Side-chain replacements in a minibinder against archaeal translation initiation factor 2 subunit beta

A proline sits at the centre of this site on archaeal translation initiation factor 2 subunit beta, in a short loop linking a lysine-bearing helix to a strand. The binder is a 65-residue miniprotein that faces it with two helices. All structures and binding effects described here are computed, and none is an experimental finding.

Target sequence: MLKRARAALPEKTLAYERFEPPVPETQIQGSKTILRNFELICTKLRREPALLSKYLSKELAVPATIDGGKLILHGKVYDRMLNEKLSNFISSYVVCKECKRPDTKLVDGAHGIRTLVCEACGARAPAK

Starting binder sequence: DILEILKRMRRILKRLISFLLDRWDEYQENDEYDDEEFEERFFAIFYFLRAHLEIVESLIDYLQQ

Predicted structure:
């Protein structure tokens, strides 16, 4: 009787606990690249648009402009390069280094030093 | 050594590009943005530096084969 009740846990409960990285949706227009779902990505990662914009701009070495929910990159950036840099951002600034869960936040410390704080396990690590 | 000189040039170019990217971010945060003369000069300098960085990186790759 009790085993049947526990075995009935919904599959969607397990999938809810699984982190799925955002997929960039890009469009190249001449010499520019438009990241159309930039706002959605920032919301899913729980990070400020300015932070991600600056990171991508520096890593891709192109100027960036936030326009509505989109990010305009002033250069040709193909999906592979963008995915690589976004993946690096997630592993460095979003995913907890101890438990590997994405339930984290960045907390400002002294003199511009930020700390990655995991809300799932309580781990703290310095961030760039 | 020519390879070491090229690596120093790459480092300097990357720092200059990073400096320009910071100036672009500051420009866009200012209520006085929309300065066509600044934007024209910014992109002229930016693409000049990018072009030279690409050349330097290509030369480094060639010499390291």

Residues numbered 54 and above below are the target's, and lower ones are the binder's unless stated. The target's Ala61, Val62 and Pro63 form a nonpolar patch, covered by Leu21 and Trp24 from the binder's first helix and Phe42, Phe43 and Phe46 from its second. On one side, Ser18 and Asp22 hold the target's Lys58. On the other, Trp24 and Gln28 hydrogen-bond to the strand carrying Ala64 and Thr65. Each variant is built on and compared with the reference, the best design so far, which is initially the starting binder.

By the model's reckoning, the variant with serine in place of both Gln28 and Phe43 is a weaker binder than the reference. Gln28 hydrogen-bonds to the target's Ala64 backbone and Thr65, while Phe43 rests against Pro63 and His74. The serines only graze Thr65 and His74, and are probably too short for either role.

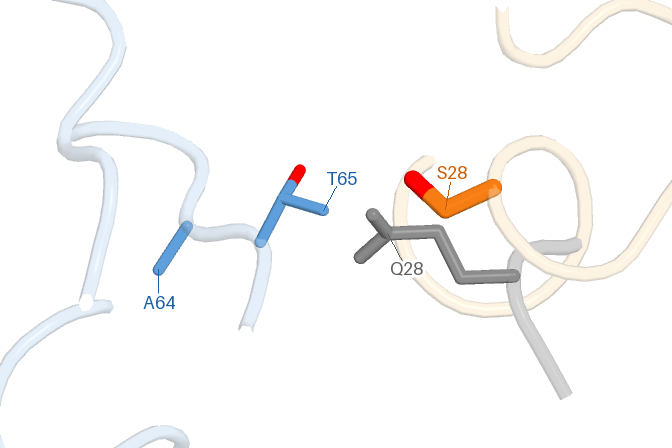
Serine in place of Gln28 near target Ala64 and Thr65, with the old side chain gray, the new one orange and target residues blue. Dashes in these pictures mark polar contacts in a single prediction; the text follows the consensus of the predictions, so the two can differ.

Arginine in place of Gln28 and leucine in place of Phe46 are examined together, and predicted binding is essentially unaffected. Arg28 gives up the strand hydrogen bonds, and Leu46 keeps Pro63 but loses Ala61 and Val62. New packing of Trp24 against the target's His74 may compensate. The reference stands.

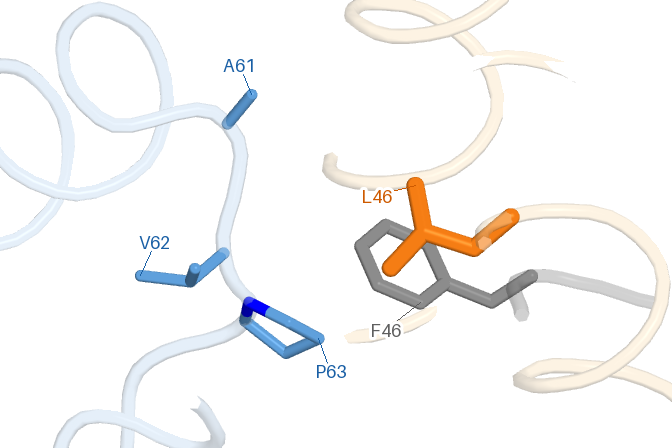
Leucine in place of Phe46, with target Ala61, Val62 and Pro63.

Incorporating methionine in place of Gln28 and glutamate in place of Arg50 is expected to reduce affinity. Methionine lies against Thr65 without glutamine's hydrogen bonds, and Tyr47 loses its bond to the His74 backbone. Position 50, on the second helix, only brushes Ala61 before and after, so any effect of its charge reversal is not evident from the contacts.

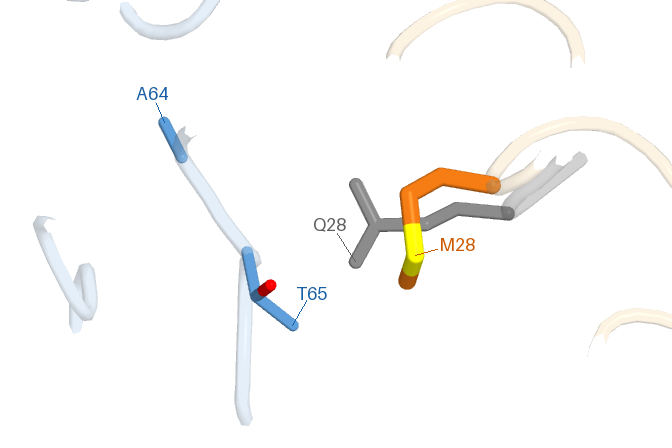
Methionine in place of Gln28, with target Ala64 and Thr65.

Per the model, phenylalanine in place of Asp25, tryptophan in place of Phe46 and lysine in place of Arg50 probably enhance recognition of the target greatly. Phe25 packs against Lys54 and Ser57 on the target helix, where aspartate made little contact. Trp46 still covers Val62 and Pro63 and, having a ring NH that phenylalanine lacks, hydrogen-bonds to the Ala61 backbone. Lys50 bonds to the Leu60 backbone and touches Ala61. Satisfying the target's exposed carbonyls plausibly helps, although Tyr47 loses its bond to His74. This variant becomes the reference.

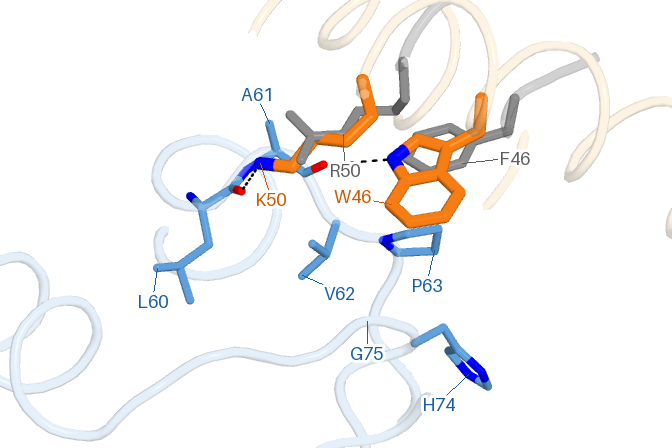
Tryptophan in place of Phe46 and lysine in place of Arg50, with target Leu60 to Pro63, His74 and Gly75.

With histidine in place of Leu21 and leucine in place of both Phe25 and Tyr33, the modelled binder is weaker than the reference. His21 stays on the nonpolar patch and adds hydrogen bonds to Ser57, while Leu25 packs against Ser57 and Lys58. Loop position 33 has no lasting target contact either way. The cost may lie in Ser18 and Asp22 losing their polar bonds to Lys58.

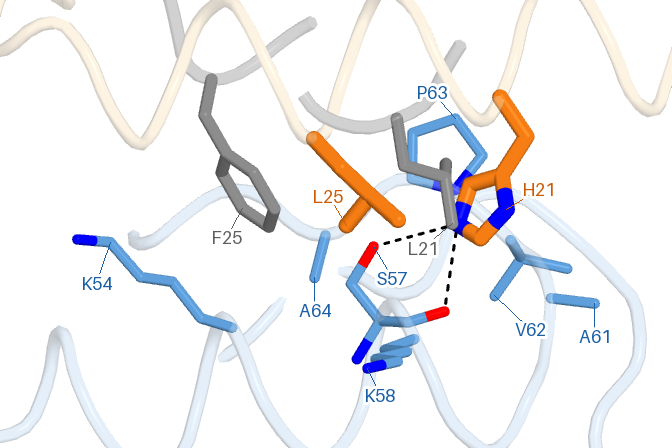
Histidine in place of Leu21 and leucine in place of Phe25, with target Lys54, Ser57, Lys58 and Ala61 to Ala64.

Glutamine in place of Ser18, tyrosine in place of Trp24 and methionine in place of Lys50 together diminish predicted binding. Tyr24 reproduces tryptophan's contacts with Pro63 and the Ala64 backbone. Gln18, however, leaves Lys58, and Met50 has no amine to offer the Leu60 backbone. The binder shifts, with Glu29 rather than Asp22 pairing with Lys58.

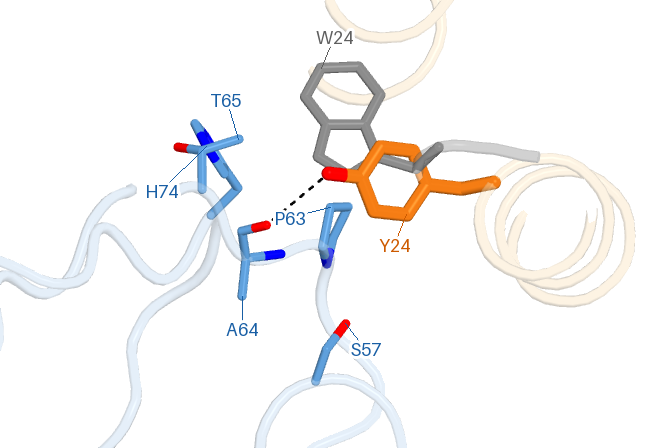
Tyrosine in place of Trp24, with target Ser57, Pro63, Ala64, Thr65 and His74.

Introducing valine in place of Leu21, serine in place of Asp22 and tyrosine in place of Leu53 is predicted to lower affinity. The shorter valine reaches Ala61 but no longer Lys58 or Pro63, and neutral serine cannot keep the Lys58 salt bridge. Tyr53 finds no stable partner, and the binder settles in a different position.

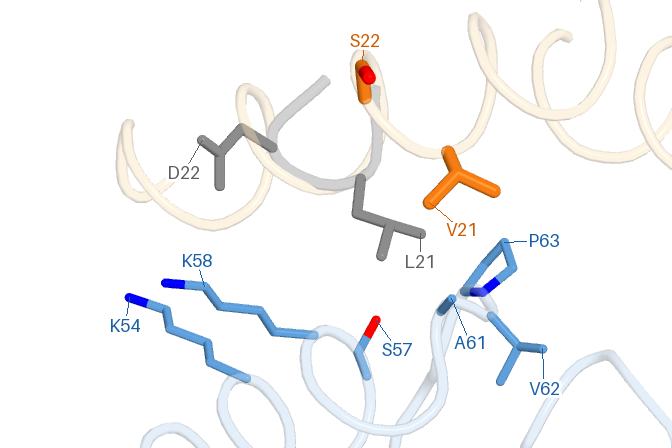
Valine in place of Leu21 and serine in place of Asp22, with target Lys54, Ser57, Lys58 and Ala61 to Pro63.

In the model, glutamine in place of Leu21, isoleucine in place of Gln28 and tyrosine in place of Lys50 probably impair recognition severely. Gln21 trades leucine's nonpolar packing for a bond to the Ala61 backbone. Ile28 moves from the target strand to Lys54, and Tyr50 lets go of Leu60 and Ala61. The centre and both edges of the interface are thus disturbed, and the binder is displaced.

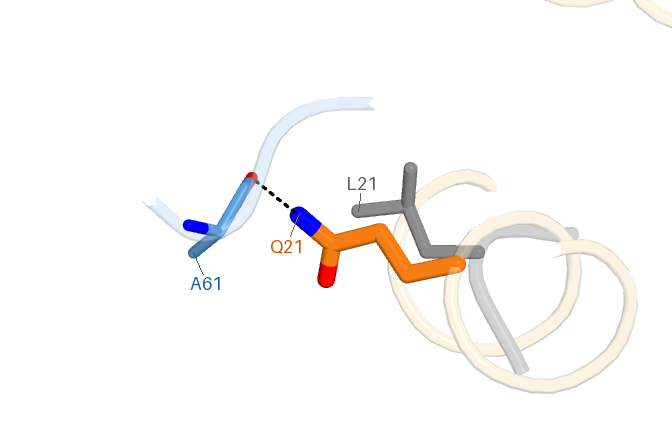
Glutamine in place of Leu21 near target Ala61, with the old binder superimposed on the new pose.

The variant with phenylalanine in place of Leu21 and glutamate in place of Trp46 is computed to bind far more weakly. No reliable placement emerges, so explanations are tentative. Phenylalanine may crowd the space leucine filled, and glutamate would put a charge against nonpolar Val62 and Pro63 while offering no donor to the Ala61 carbonyl.

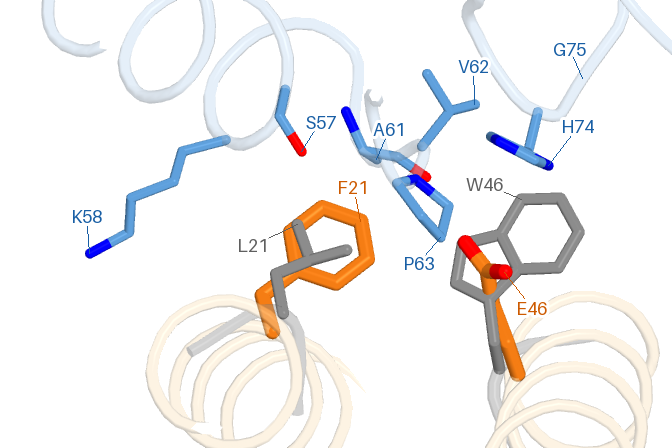
Phenylalanine in place of Leu21 and glutamate in place of Trp46, with target Ser57, Lys58, Ala61 to Pro63, His74 and Gly75.

Here asparagine in place of Phe25, phenylalanine in place of Gln28 and tyrosine in place of Phe42 are examined. Predicted binding is greatly diminished. Tyr42 stays on Pro63 and Asn25 bonds to Ser57, but Phe28 abandons the strand for the target's Ala50. In this altered arrangement Ile17 loses Ala61, and Ser18 and Leu21 lose contacts with Lys58, which may outweigh the gains.

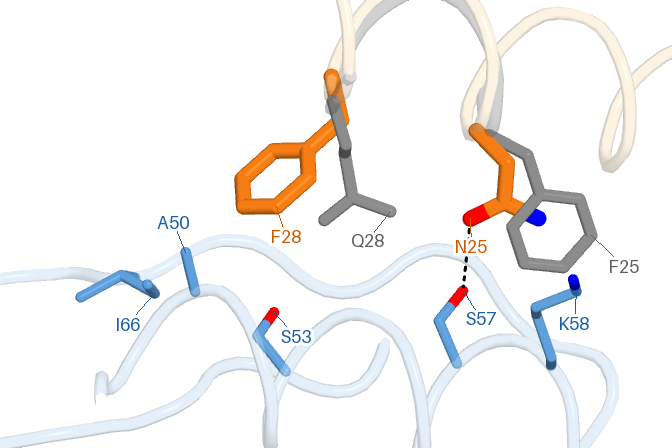
Asparagine in place of Phe25 and phenylalanine in place of Gln28, with the old binder superimposed on the new pose and target Ala50, Ser53, Ser57, Lys58 and Ile66.

Incorporating valine in place of Leu21, methionine in place of Phe42 and tryptophan in place of Lys50 is expected to reduce affinity sharply. The binder's position is too uncertain to assign contacts. The replacements alter side chains that enclosed Pro63 and remove the amine that bonded to Leu60, any of which could contribute.

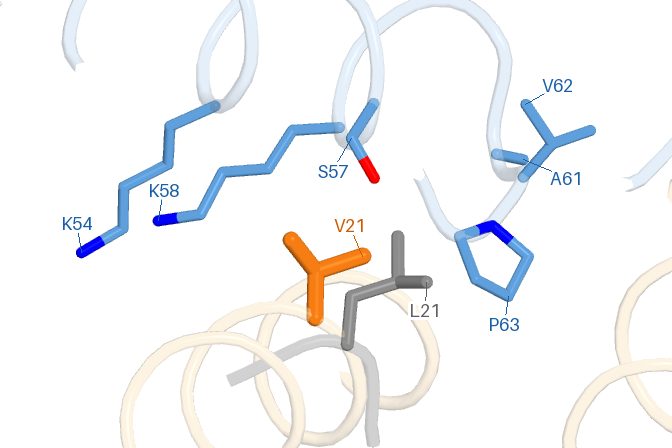
Valine in place of Leu21, with target Lys54, Ser57, Lys58 and Ala61 to Pro63.

Per the model, phenylalanine in place of both Ile17 and Leu21, with asparagine in place of Gln28, probably impairs recognition badly. Again no dependable arrangement results. Ile17 and Leu21, a helical turn apart, both meet the target's Ala61, and aromatic rings there may be too bulky. Asparagine may also fall short of the strand.

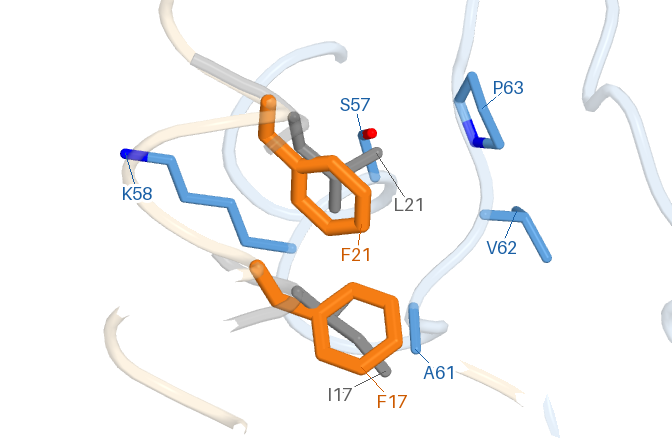
Phenylalanine in place of Leu21 and Ile17, with target Ser57, Lys58 and Ala61 to Pro63.

By the model's reckoning, the variant with aspartate in place of Phe25, valine in place of Gln28 and histidine in place of Asp31 binds about as well as the reference, which is kept. Asp25 gives up the packing on Lys54 and Ser57, Val28 merely skims Thr65, and loop position 31 stays clear of the target. Trp24 gains a hydrogen bond to Thr65, perhaps an offset. Neither Phe25 nor Gln28 appears indispensable.

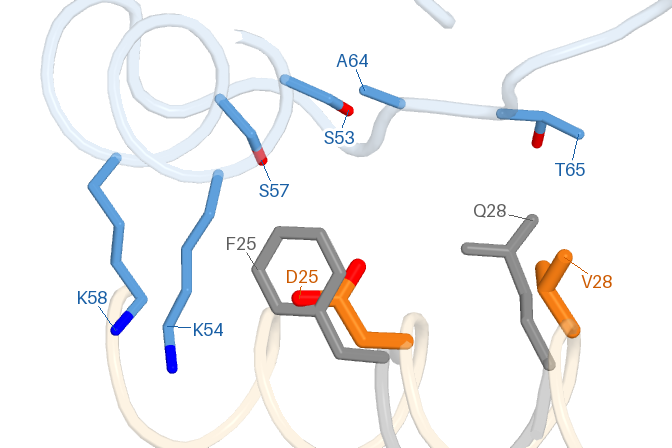
Aspartate in place of Phe25 and valine in place of Gln28, with target Ser53, Lys54, Ser57, Lys58, Ala64 and Thr65.

Glycine in place of Ser18 and alanine in place of Phe42 markedly diminish predicted binding. Glycine has no hydroxyl for Lys58 and tends to destabilize helices, while alanine cannot reach Pro63. Gln28 also loses its bond to the Ala64 backbone, suggesting that the effect spreads beyond the shortened side chains.

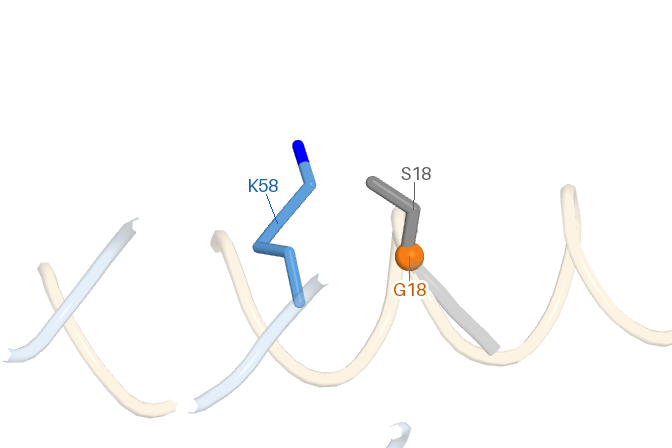
Glycine in place of Ser18, with target Lys58.

Introducing aspartate in place of Ser18, histidine in place of Leu21 and threonine in place of Phe25 is predicted to cut affinity substantially. Despite its complementary charge, Asp18 does not engage Lys58. His21 bonds to Ser57 and the Val62 backbone, and Thr25 packs against Lys58, but the binder moves and loses the Asp22 salt bridge and the bond from Trp24 to Ala64. The new polar contacts apparently do not repay those losses.

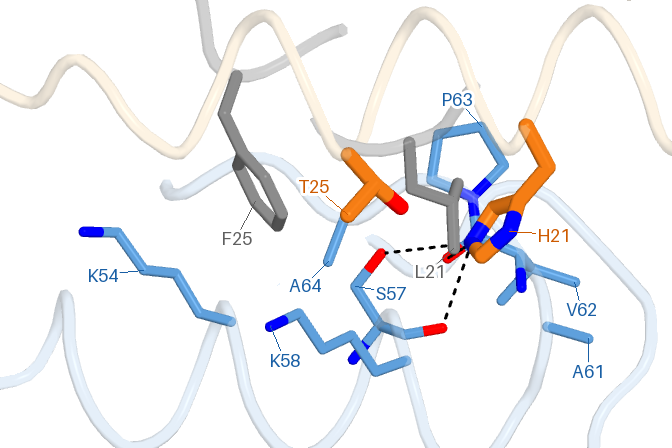
Histidine in place of Leu21 and threonine in place of Phe25, with target Lys54, Ser57, Lys58 and Ala61 to Ala64.

Per the model, arginine in place of Lys14 and aspartate in place of Phe25 probably enhance recognition. Lys14 had no persistent contact, whereas the longer Arg14 hydrogen-bonds to the Glu59 backbone at the end of the target helix. Asp25 only grazes Lys54 and Ala64. The arginine bond is a plausible source of the gain, although neither replacement is tested alone. Both carry forward into the new reference.

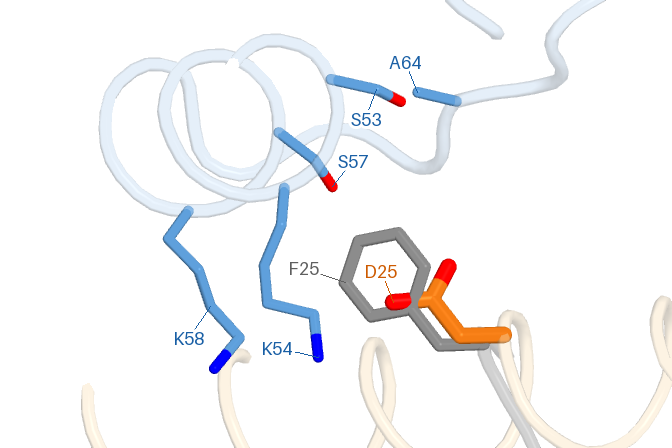
Aspartate in place of Phe25, with target Ser53, Lys54, Ser57, Lys58 and Ala64.

With valine in place of Leu21 and leucine in place of Gln28, the modelled binder is much weaker than the reference. Leu21 spans Lys58 and Ala61 to Pro63, but valine scarcely reaches Ala61. Leu28 makes none of glutamine's strand contacts, and the repositioned binder loses the hold of Ser18 on Lys58. Since valine at position 28 was tolerated earlier, the change at 21 is the likelier cause.

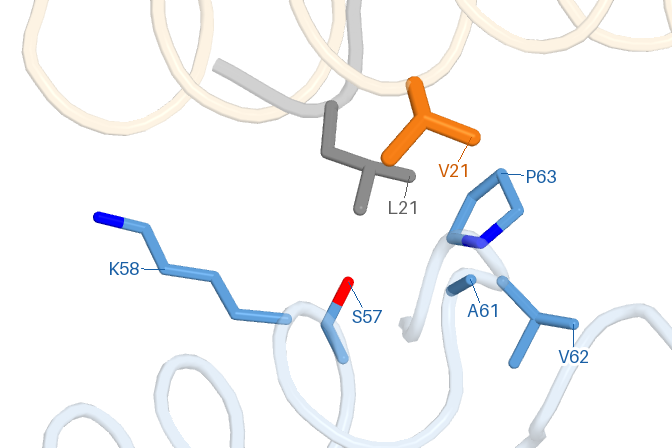
Valine in place of Leu21, with target Ser57, Lys58 and Ala61 to Pro63.

Here leucine in place of both Arg14 and Asp22 is examined with arginine in place of Lys50. Predicted binding falls steeply. The leucines can supply neither the Glu59 backbone bond nor the Lys58 salt bridge, and Arg50, although still positive, misses Leu60. The binder slides, leaving Asp25 to pair with Lys58.

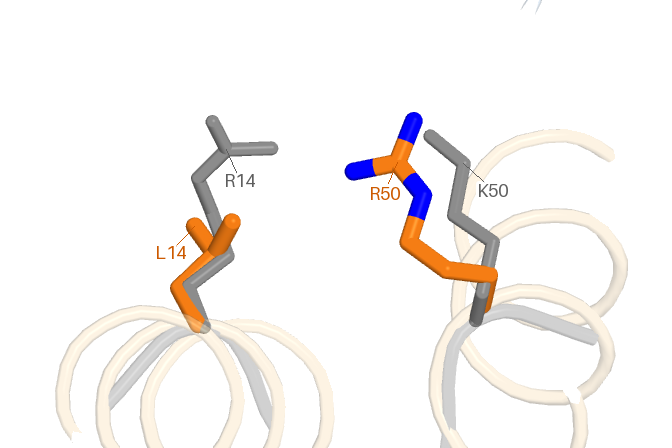
Arginine in place of Lys50 and leucine in place of Arg14, with the old binder superimposed on the new pose and no target residue near enough to draw.

Incorporating leucine in place of Arg14, tryptophan in place of Phe42 and alanine in place of Leu53 is expected to reduce affinity greatly. Trp42 still meets Pro63, and Ala53 loses only a marginal contact with Ala61. However, Leu14 cannot bond to Glu59, and the unchanged Lys50 releases Leu60. Losing these backbone bonds at the end of the target helix may explain the decline.

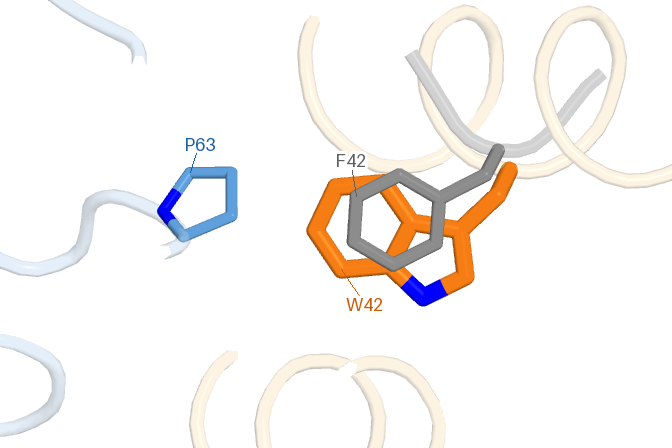
Tryptophan in place of Phe42, with target Pro63.

The best design overall carries Arg14, Trp46 and Lys50, with position 25 back at its original aspartate. It is predicted to bind far better than the starting binder, through a confidently modelled interface.

Final binder sequence: DILEILKRMRRILRRLISFLLDRWDEYQENDEYDDEEFEERFFAIWYFLKAHLEIVESLIDYLQQ

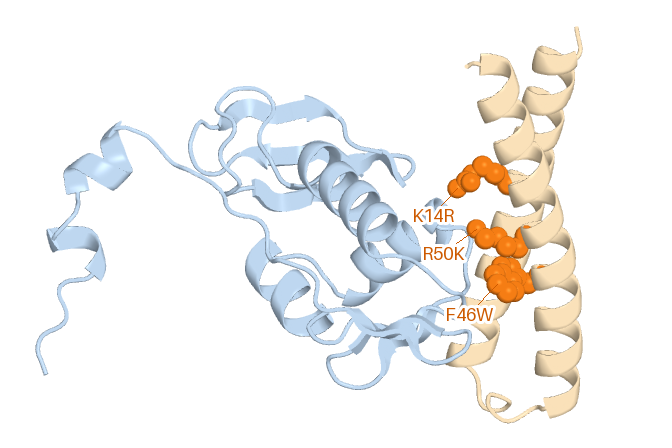
The final complex, with the target pale blue, the binder pale orange and side chains that differ from the start as orange spheres.

The predictions favor a close nonpolar fit around the target's Ala61, Val62 and Pro63, made by the binder's Ile17, Leu21, Trp24, Phe42, Phe43 and Trp46. Around it they favor hydrogen-bond donors aimed at the target backbone: Arg14 to Glu59, Lys50 to Leu60, Trp46 to Ala61 and Trp24 to Ala64. The target's Lys58 is best served by a small hydroxyl side chain at binder position 18 and a carboxylate at 22. Positions 25 and 28 are more permissive, although Gln28 complements the strand well.

The predictions disfavor smaller, bulkier or polar substitutes for Leu21, replacing Phe42, placing a charge at 46, and removing the polar groups that engage the end of the target helix. Because every variant combines replacements, these preferences are inferred from recurring patterns and are not isolated effects.